The surface covered by this antibody Fv is a stretch of β-strands and adjoining loops, flanked by helices, on the alpha/beta domain of Escherichia coli deoxyribodipyrimidine photo-lyase. It offers a mix of charged side chains, hydrophobic patches and exposed backbone. All structures here are modelled, and every statement about binding is a prediction drawn from them, not a measurement.

Target: TTHLVWFRQDLRLHDNLALAAACRNSSARVLALYIATPRQWATHNMSPRQAELINAQLNGLQIALAEKGIPLLFREVDDFVASVEIVKQVCAENSVTHLFYNYQYEVNERARDVEVERALRNVVCEGFDDSVI

Starting Fv: VH: QVQLQQSGPRLVRPSQTLSLTCAISGDSISNPFRRWSWIRQSPSRGLEWLGRTSSRSTRRNKYAVSVESRITVNPDTSRNQFTLQLNSVTPEDTALYYCARTNLEDYFSGVFDYWGQGTLVTVSS VL: QSALTQPASVSGSPGQSITISCTGTSSDIVFIDFVHWYQQHPDKAPKVLLYEVSKRASGVSSRFSGSKSGNTASLTISGLQAEDQADYHCQSLDANNRIVFGGGTKLTVL

Co-folded model of the target and the binder:
């Protein structure tokens, strides 16, 4: 059994429902995934400082996950649509049985998440309302 | 002790809406690690899962293909319950209806660990 | 037709072992690694026996065991007893993460 936690905007270990679910009954191998869209960011005028903050968060997350024995897989694509295929590839390459993620509520991100669940075959998908208010 | 208590009419006329309620005690419908489902049983089709809801939004509900155009499952957090609405019923919808819980903390993906008592609903003129 | 196929009935004598199969069909195949089994006595709701093929739910006798081979999951009841007479349902997820049940198997203890 292999669990994949797909991180999007929730780059933290604390109060993370998807991560908590993936680590429950710790007999499963746990992997983490982050997919960067730097060309999408540039098109939407993301500043170099915002990109530096995301990279710093990813570095901290990678270290913290490694302390728990969880590798963080990093992938880069042009846009959200391409992300669907990357999730499929990562799941196939790593024999992932379960995908865990925290819901995003924006229209395009919801559509991406629906397409990921529709596109994945033989992978149990569980999403969570991890509203960090 | 977790208990699921069902209520609702046992006779519904064709073309009307079937409405059932499942009241929860010993657990919270708002718990993000719970999923709440409706399942029905008939001699011709056996057990048939109809749909489920999450603790917050119906946008992430999943429904069985066979009923997805006619079904709504709604949580009611103020009363700690959830409901089934099945529109435009026909005699083919006659069945014993159950509500059921999935507890994701025990890593029972898709396992129904607590069930309501069942409500036999007859669709007839 | 269900995406999971079970025999309609099986029978056995007290003390014997019986096996109930649950087979996923074609390209709409369900996740055989996540088959769950329920026991249902007359006029009662189903009760989970096994989950994820072979794990026993709390309080379930070790006489109930599960296995899989290829696209078939199996429930085995050893040391058959009169109270084992019931309906047995397998359940899993289809390729779109929707819940599916087998057609059910009526076990008769002779």
């Amino acid at each position: 059994t292999t669990h994949l936690v797909w991180f999007r905007q929730d780059l933290r270990l604390h109060d993370n429902l998807a991560l908590a679910a993936a680590c429950r009954n710790s007999s499963a191998r746990v992997l983490a995934l982050y997919i960067a869209t730097p060309r999408q960011w540039a098109t939407h005028n993301m500043s170099p400082r915002q990109a530096e903050l995301i990279n710093a968060q990813l570095n901290g997350l990678q270290i913290a996950l490694a302390e728990k024995g969880i590798p963080l897989l990093f992938r880069e694509v042009d846009d959200f649509v391409a992300s669907v295929e990357i999730v499929k590839q990562v799941c196939a390459e790593n024999s992932v049985t379960h995908l865990f993620y925290n819901y995003q509520y924006e229209v395009n991100e919801r559509a991406r998440d629906v397409e990921v669940e529709r596109a994945l075959r033989n992978v149990v998908c569980e999403g969570f309302d991890d509203s960090v208010i | 002790q977790v208990q699921l208590q069902q209520s609702g009419p046992r006779l519904v006329r064709p073309s009307q809406t079937l409405s059932l309620t499942c009241a929860i005690s010993g657990d919270s419908i708002s718990n993000p690690f719970r999923r709440w489902s409706w399942i029905r049983q008939s001699p011709s089709r056996g057990l048939e899962w109809l749909g489920r809801t999450s603790s917050r939004s119906t946008r992430r509900n999943k429904y069985a293909v066979s009923v997805e155009s006619r079904i709504t499952v709604n949580p009611d957090t103020s009363r700690n319950q959830f409901t089934l609405q099945l529109n435009s019923v026909t005699p083919e919808d006659t069945a014993l209806y159950y509500c059921a819980r999935t507890n994701l903390e025990d890593y029972f993906s898709g396992v129904f660990d607590y069930w309501g008592q069942g409500t036999l609903v007859t669709v007839s003129s | 037709q269900s995406a999971l196929t079970q025999p309609a009935s099986v029978s056995g004598s007290p003390g014997q072992s019986i096996t109930i199969s649950c087979t996923g069909t074609s390209s709409d195949i369900v996740f055989i690694d996540f088959v769950h089994w329920y026991q249902q006595h007359p006029d009662k709701a189903p009760k989970v026996l096994l989950y994820e093929v072979s794990k026993r739910a709390s309080g379930v006798s070790s006489r109930f065991s599960g296995s899989k081979s290829g696209n078939t999951a199996s429930l085995t009841i050893s040391g058959l007893q009169a109270e084992d007479q019931a309906d047995y349902h397998c359940q899993s997820l289809d390729a779109n993460n929707r819940i599916v049940f087998g057609g059910g198997t009526k076990l008769t203890v002779l």

Numbering runs sequentially along each chain and follows no antibody scheme. Binder residues are marked heavy or light, and all others belong to the target. Each variant is made from and compared with the parent sequence, the best design up to that point.

## Variant 1

Problem: What does heavy P32V do in CDR-H1?

Solution: Predicted affinity stays about level. Valine rests against target L17 as proline does, so either small nonpolar side chain seems to serve. The salt bridges from heavy R35 and heavy R52 to target E126 disappear without evident net cost.

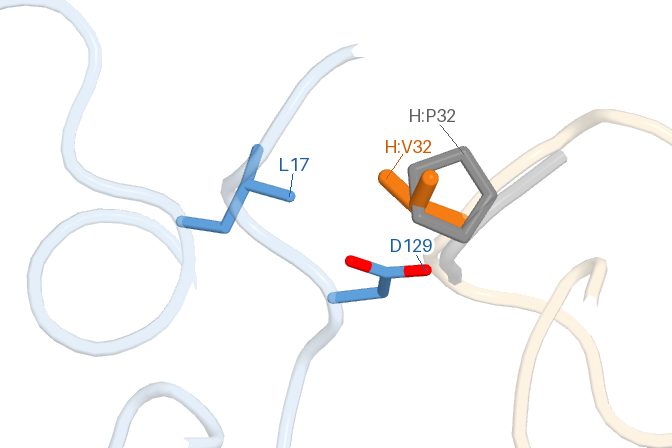
Heavy P32V, with the old side chain in gray, the new one in orange, and target L17 and D129 in blue. These views use one predicted model apiece and draw its polar contacts as dashes; the discussion ignores those that don't recur across predictions.

## Variant 2

Problem: How does heavy E105N in CDR-H3 fare alongside light F31I in CDR-L1?

Solution: The pair is predicted to destabilize the complex. Heavy N105 gains hydrogen bonds to target R24 and N25, but light I31 reaches only N122, where phenylalanine also covers R121 and V124. The lost coverage may be responsible, though the substitutions are not separated here.

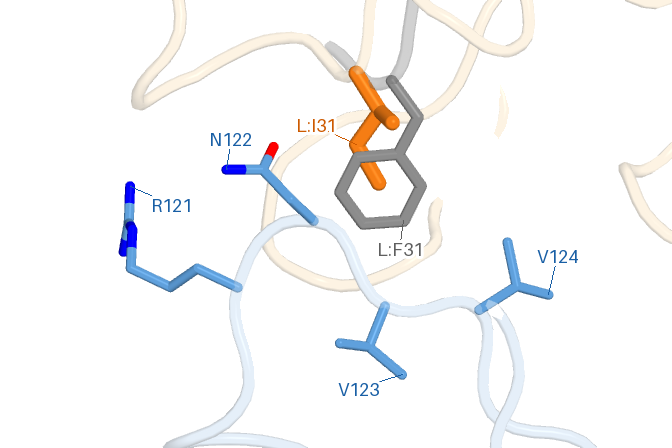
Light F31I beside target R121, N122, V123 and V124.

## Variant 3

Problem: What follows from heavy L104A in CDR-H3 with light A95Q in CDR-L3?

Solution: Little changes in predicted affinity. Heavy A104 still meets target E126 and F128, while light Q95 reaches R118 and hydrogen-bonds to its backbone. Leucine's bulk may be dispensable, or the effects may cancel.

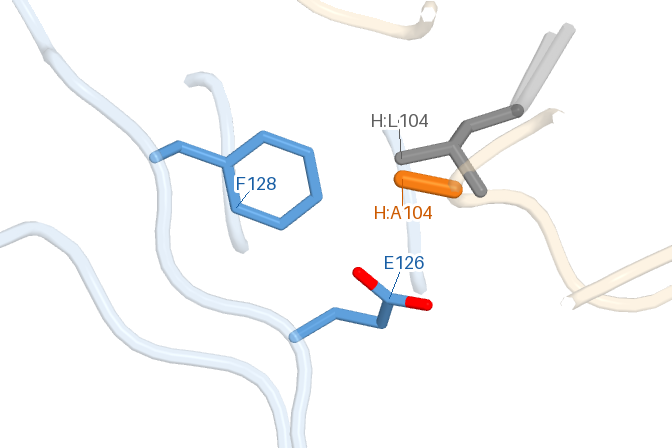
Heavy L104A with target E126 and F128.

## Variant 4

Problem: What if light F31L alone replaces the aromatic ring with a branched chain?

Solution: Predicted affinity falls. Leucine keeps target R121 but loses N122 and V124. It probably covers too little of this segment, and its side chain can offer no hydrogen bond in exchange.

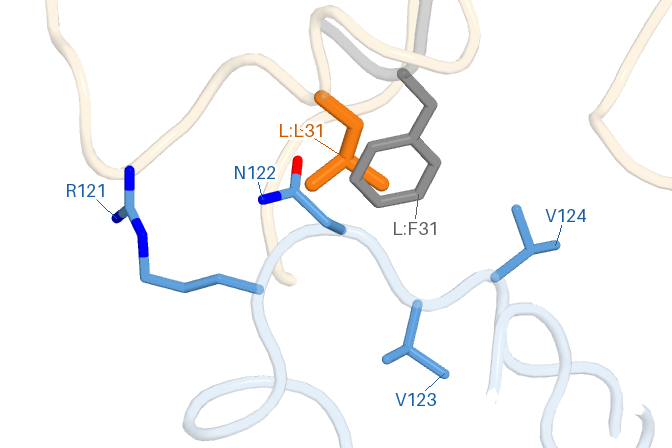
Light F31L and the target segment from R121 to V124.

## Variant 5

Problem: Does light D33E, a longer acid in CDR-L1, make a difference?

Solution: The complex is predicted to be about as stable as before. Neither acid holds a lasting contact with the target, and the charge is unchanged.

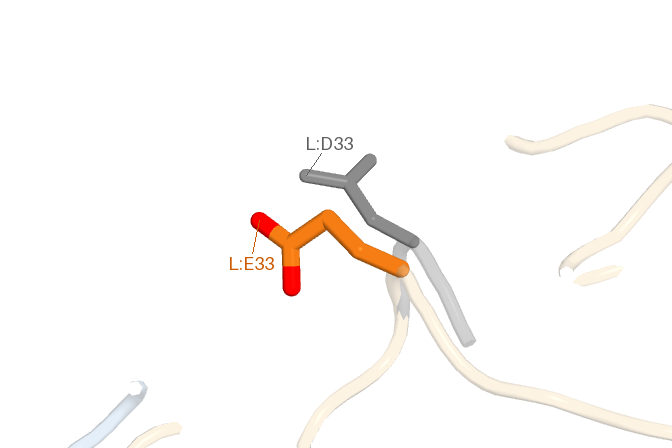
Light D33E, with no target residue near enough to draw.

## Variant 6

Problem: How does heavy R60Y in CDR-H2 combine with light F31I?

Solution: Predicted affinity probably falls. Tyrosine keeps target Y103 and adds Y105 and D129, trading a hydrogen bond to the Q104 backbone for one to Y105. Light I31 again loses R121 and V124, which makes it the likelier cause given variant 4.

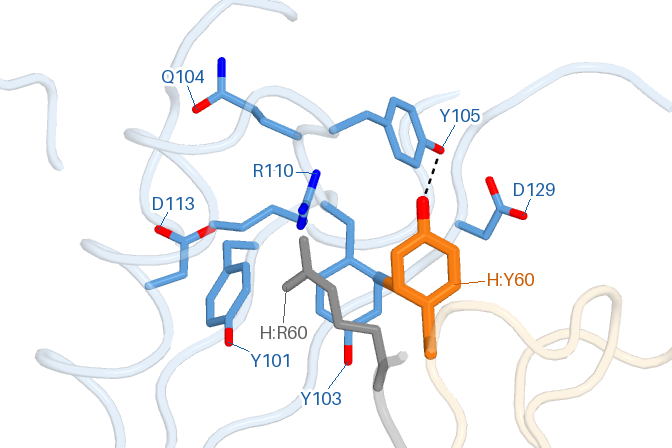
Heavy R60Y among target residues including Y103, Q104, Y105 and D129.

## Variant 7

Problem: What happens when light I29N makes a CDR-L1 position polar?

Solution: Predicted affinity rises, and this variant becomes the parent sequence. Neither residue touches the target consistently, so the contacts do not explain the gain. An effect on loop shape is one possibility.

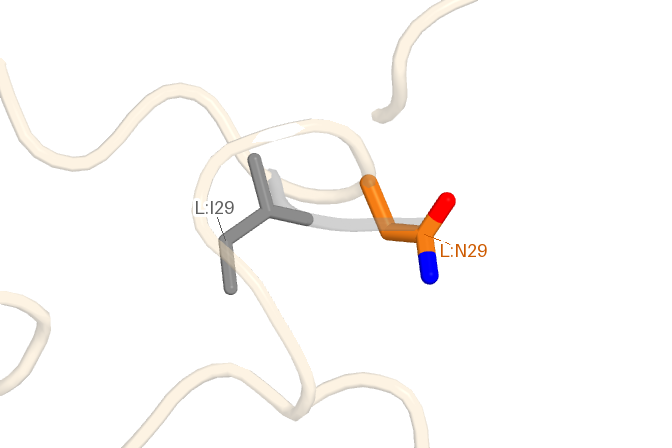
Light I29N, with the old binder laid onto the new pose and no target residue close enough to draw.

## Variant 8

Problem: How does the complex respond to heavy F108P in CDR-H3?

Solution: The substitution is predicted to stabilize it slightly and is carried forward. Phenylalanine lies against target H3, N25, H98 and F100, whereas proline only grazes H98. Neighbouring heavy S109 gains a hydrogen bond to E126, so a better loop conformation may outweigh the lost contact.

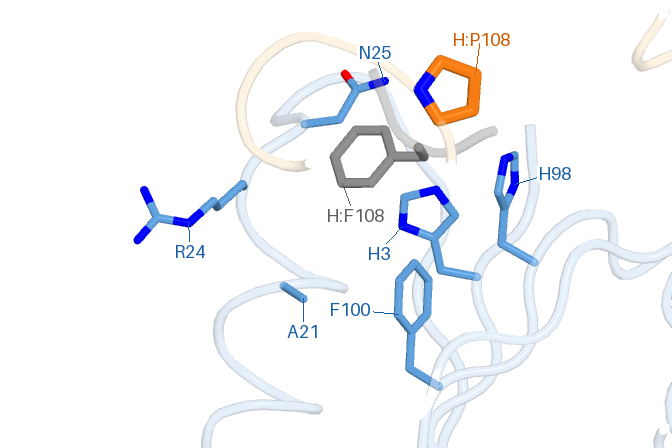
Heavy F108P near target residues including H3, N25, H98 and F100.

## Variant 9

Problem: What comes of heavy D106E in CDR-H3 together with light F31K?

Solution: Predicted affinity holds roughly steady. Neither acid at heavy 106 engages the target in this setting. Light K31 stays against target R121 and hydrogen-bonds to the backbone of L120 and V123, which may make up for the missing ring.

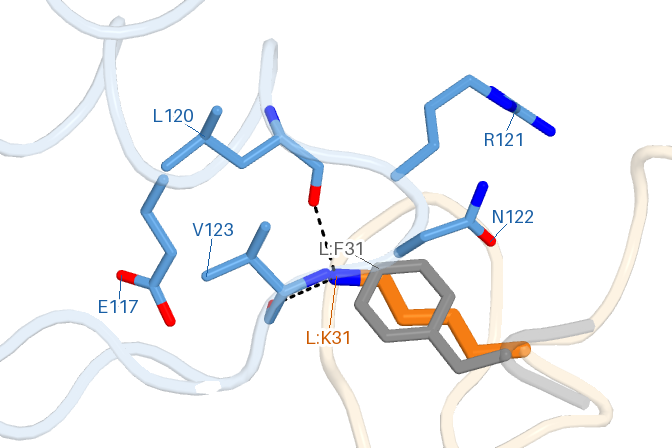
Light F31K with target E117 and L120 through V123.

## Variant 10

Problem: What if heavy E105D shortens an acid while light N97Q lengthens an amide in CDR-L3?

Solution: Together they are predicted to stabilize the complex, and both enter the parent sequence. Heavy D105 preserves the salt bridge with target R24. Where light N97 only brushes E117 and C125, glutamine settles against C125 and hydrogen-bonds to the V123 and C125 backbone. Its extra reach is a plausible cause, but neither substitution is tested alone.

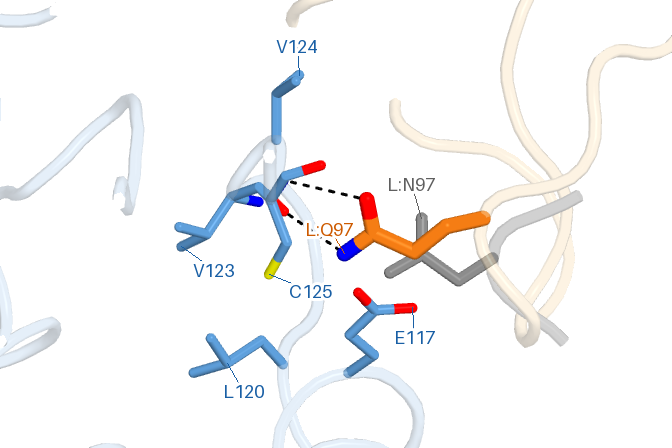
Light N97Q beside target E117, L120 and V123 through C125.

## Variant 11

Problem: Where do heavy P108Q and light F34M, in CDR-H3 and CDR-L1, lead?

Solution: Predicted affinity falls. Heavy Q108 adds hydrogen bonds to target H3, A21 and H98, while light M34 keeps T97 and V124 but loses H98 and N122. Flexible methionine may replace a flat ring poorly, and removing the proline could also contribute.

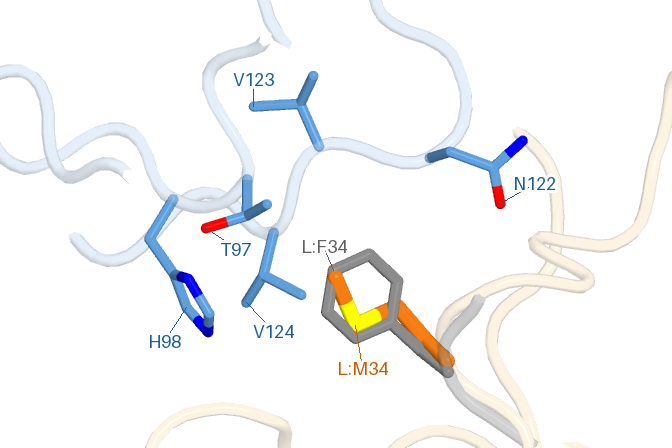
Light F34M with target T97, H98 and N122 through V124.

## Variant 12

Problem: How does light F31K perform when paired with light A95S?

Solution: There is no clear shift in predicted affinity. Lysine again exchanges ring contacts for hydrogen bonds to the target backbone, now at L120 and R121. Light S95, like the alanine, only skims E117 and R118.

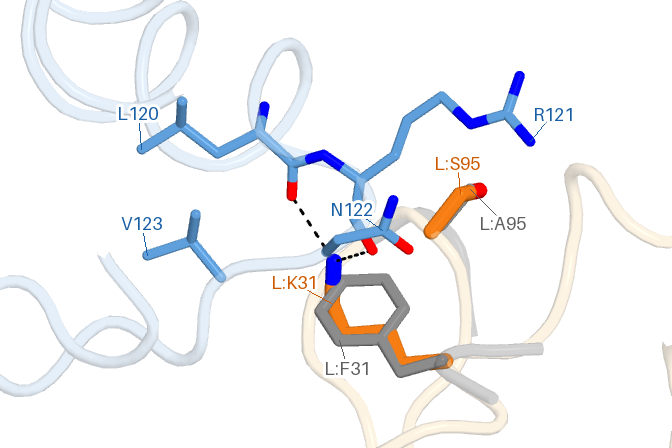
Light F31K and light A95S, shown with target L120 through V123.

## Variant 13

Problem: What does heavy R60Y do on its own?

Solution: It leaves predicted affinity about the same. Tyrosine retains target Y103, R110 and the Q104 backbone bond, adds Y105, and removes a positive charge beside R110, all without net benefit. This supports light F31I as the liability in variant 6, although the parent sequence has since changed.

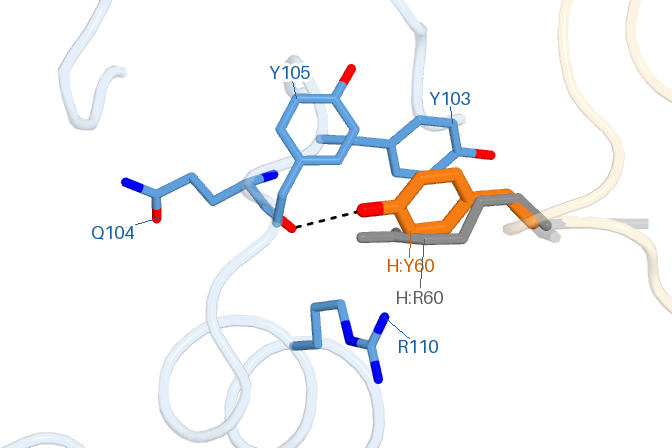
Heavy R60Y amid target Y103, Q104, Y105 and R110.

## Variant 14

Problem: What results when heavy S109V and light Q97I make CDR-H3 and CDR-L3 more hydrophobic?

Solution: Predicted affinity falls sharply, and the pose shifts. Heavy V109 presses against target V124 and E126, where serine makes little contact. Light I97 meets R121, N122 and V124, but its side chain cannot reproduce glutamine's bonds to the V123 and C125 backbone. That loss is a likely cause, though the valine may share the blame.

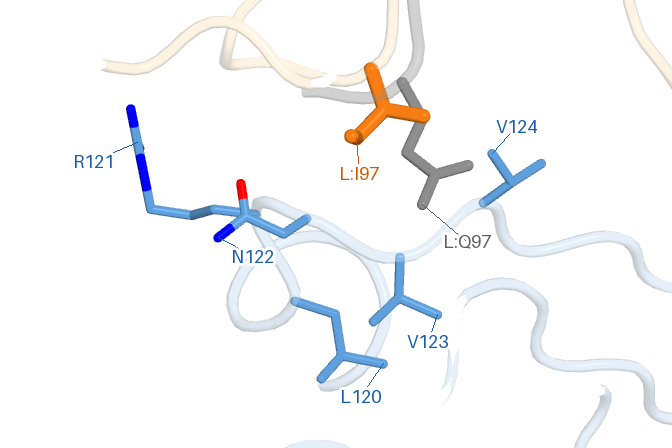
Light Q97I by target L120 through V124, with the old binder laid onto the new pose.

## Variant 15

Problem: What is the effect of light F34T, a smaller and polar side chain?

Solution: It is predicted to destabilize the complex. Threonine retains target V124 but gives up T97, H98 and N122. As with methionine, the inference is that a broad ring spans this patch better.

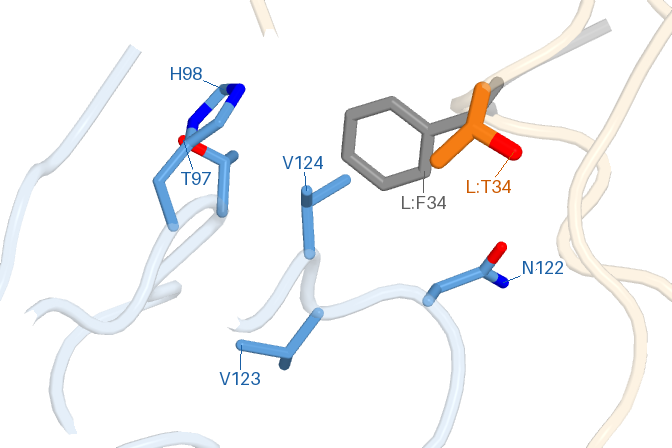
Light F34T facing target T97, H98 and N122 through V124.

## Variant 16

Problem: How does added bulk from heavy S54L in CDR-H2 and light D33W in CDR-L1 play out?

Solution: With both in place, predicted affinity falls. Leucine leans on target Y103, which serine hardly reaches. Tryptophan spreads over T97, H98 and V124 but keeps only part of aspartate's hydrogen bonding to N122. Heavy P108 loses H98 and light F31 loses R121, suggesting that the bulk displaces other contacts.

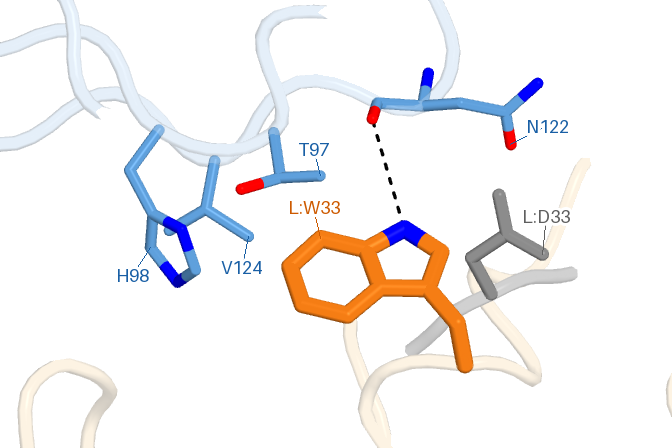
Light D33W alongside target T97, H98, N122 and V124.

## Variant 17

Problem: And what of heavy S54W alone?

Solution: Tryptophan is predicted to destabilize the complex. It hydrogen-bonds to target Y103 and the G127 backbone, which serine merely approaches, yet heavy F33 loses A20 and heavy P108 loses H98. A large residue here may disturb how the other loops sit.

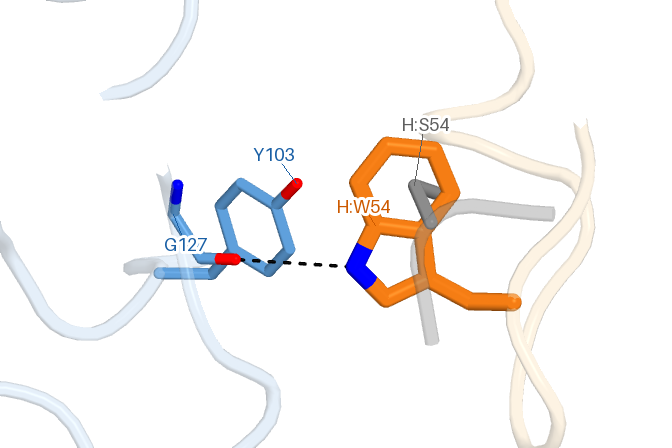
Heavy S54W with target Y103 and G127.

## Variant 18

Problem: How does the nonpolar substitution heavy R60L compare?

Solution: Predicted affinity scarcely moves. Leucine keeps target Y103 and exchanges R110 and the Q104 backbone bond for G127, F128 and D129. This surface appears to accommodate several kinds of side chain.

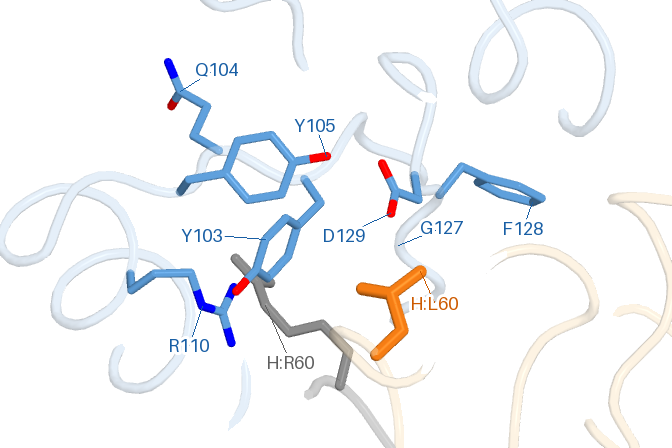
Heavy R60L among target residues including Y103, R110 and G127 through D129.

## Variant 19

Problem: What does the positive charge of light A95R bring to CDR-L3?

Solution: The predicted stability of the complex is essentially unchanged. Alanine sits at the fringe of target E117, R118 and R121. Arginine bonds to R121 only through its own backbone, so its side chain seems to add little.

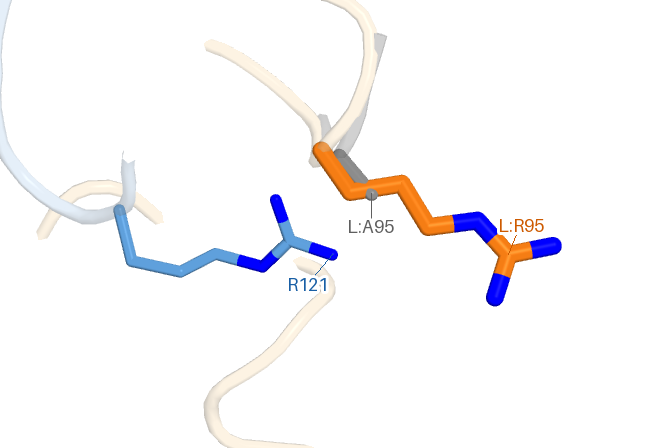
Light A95R next to target R121.

## What this target favors

The best design is variant 10, which carries light I29N, heavy F108P, heavy E105D and light N97Q. Its predicted affinity is far above that of the start, and its interface is modelled with confidence.

Final Fv: VH: QVQLQQSGPRLVRPSQTLSLTCAISGDSISNPFRRWSWIRQSPSRGLEWLGRTSSRSTRRNKYAVSVESRITVNPDTSRNQFTLQLNSVTPEDTALYYCARTNLDDYPSGVFDYWGQGTLVTVSS VL: QSALTQPASVSGSPGQSITISCTGTSSDNVFIDFVHWYQQHPDKAPKVLLYEVSKRASGVSSRFSGSKSGNTASLTISGLQAEDQADYHCQSLDANQRIVFGGGTKLTVL

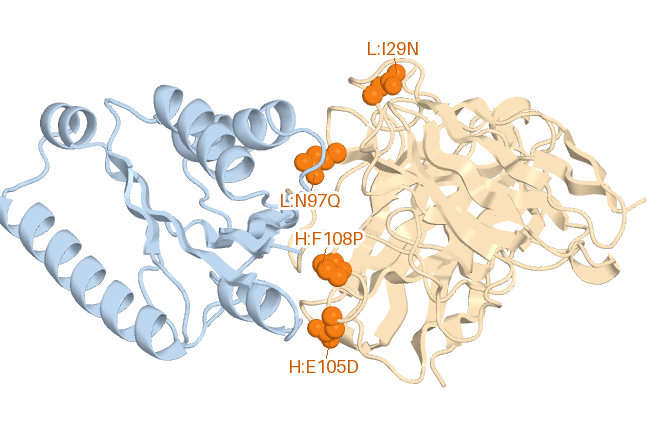
The final complex, with the target in pale blue, the binder in pale orange and side chains that differ from the start as orange spheres.

On the light chain, the predictions favor broad coverage and backbone hydrogen bonding along target R121 to C125. Light F34 supplies a ring that spans across to T97 and H98, light D33 bonds to N122, and light Q97 has an amide long enough to reach the backbone. Light 31 suits phenylalanine, with lysine tolerated in paired substitutions.

On the heavy chain, the favored design sets heavy F33 on the hydrophobic patch around target L17, A21 and F128. Charges are matched by heavy D105 at R24, heavy K62 at E117, and heavy R35 and heavy R52 at E126, although some variants lose the E126 bridges without net cost. Light N29 and, slightly, heavy P108 are preferred despite little or no direct contact. Heavy 60 and light 95 accept varied side chains.

The predictions argue against branched aliphatic residues at light 31, removing the ring at light 34, bulk at heavy 54, and making heavy 109 and light 97 hydrophobic together.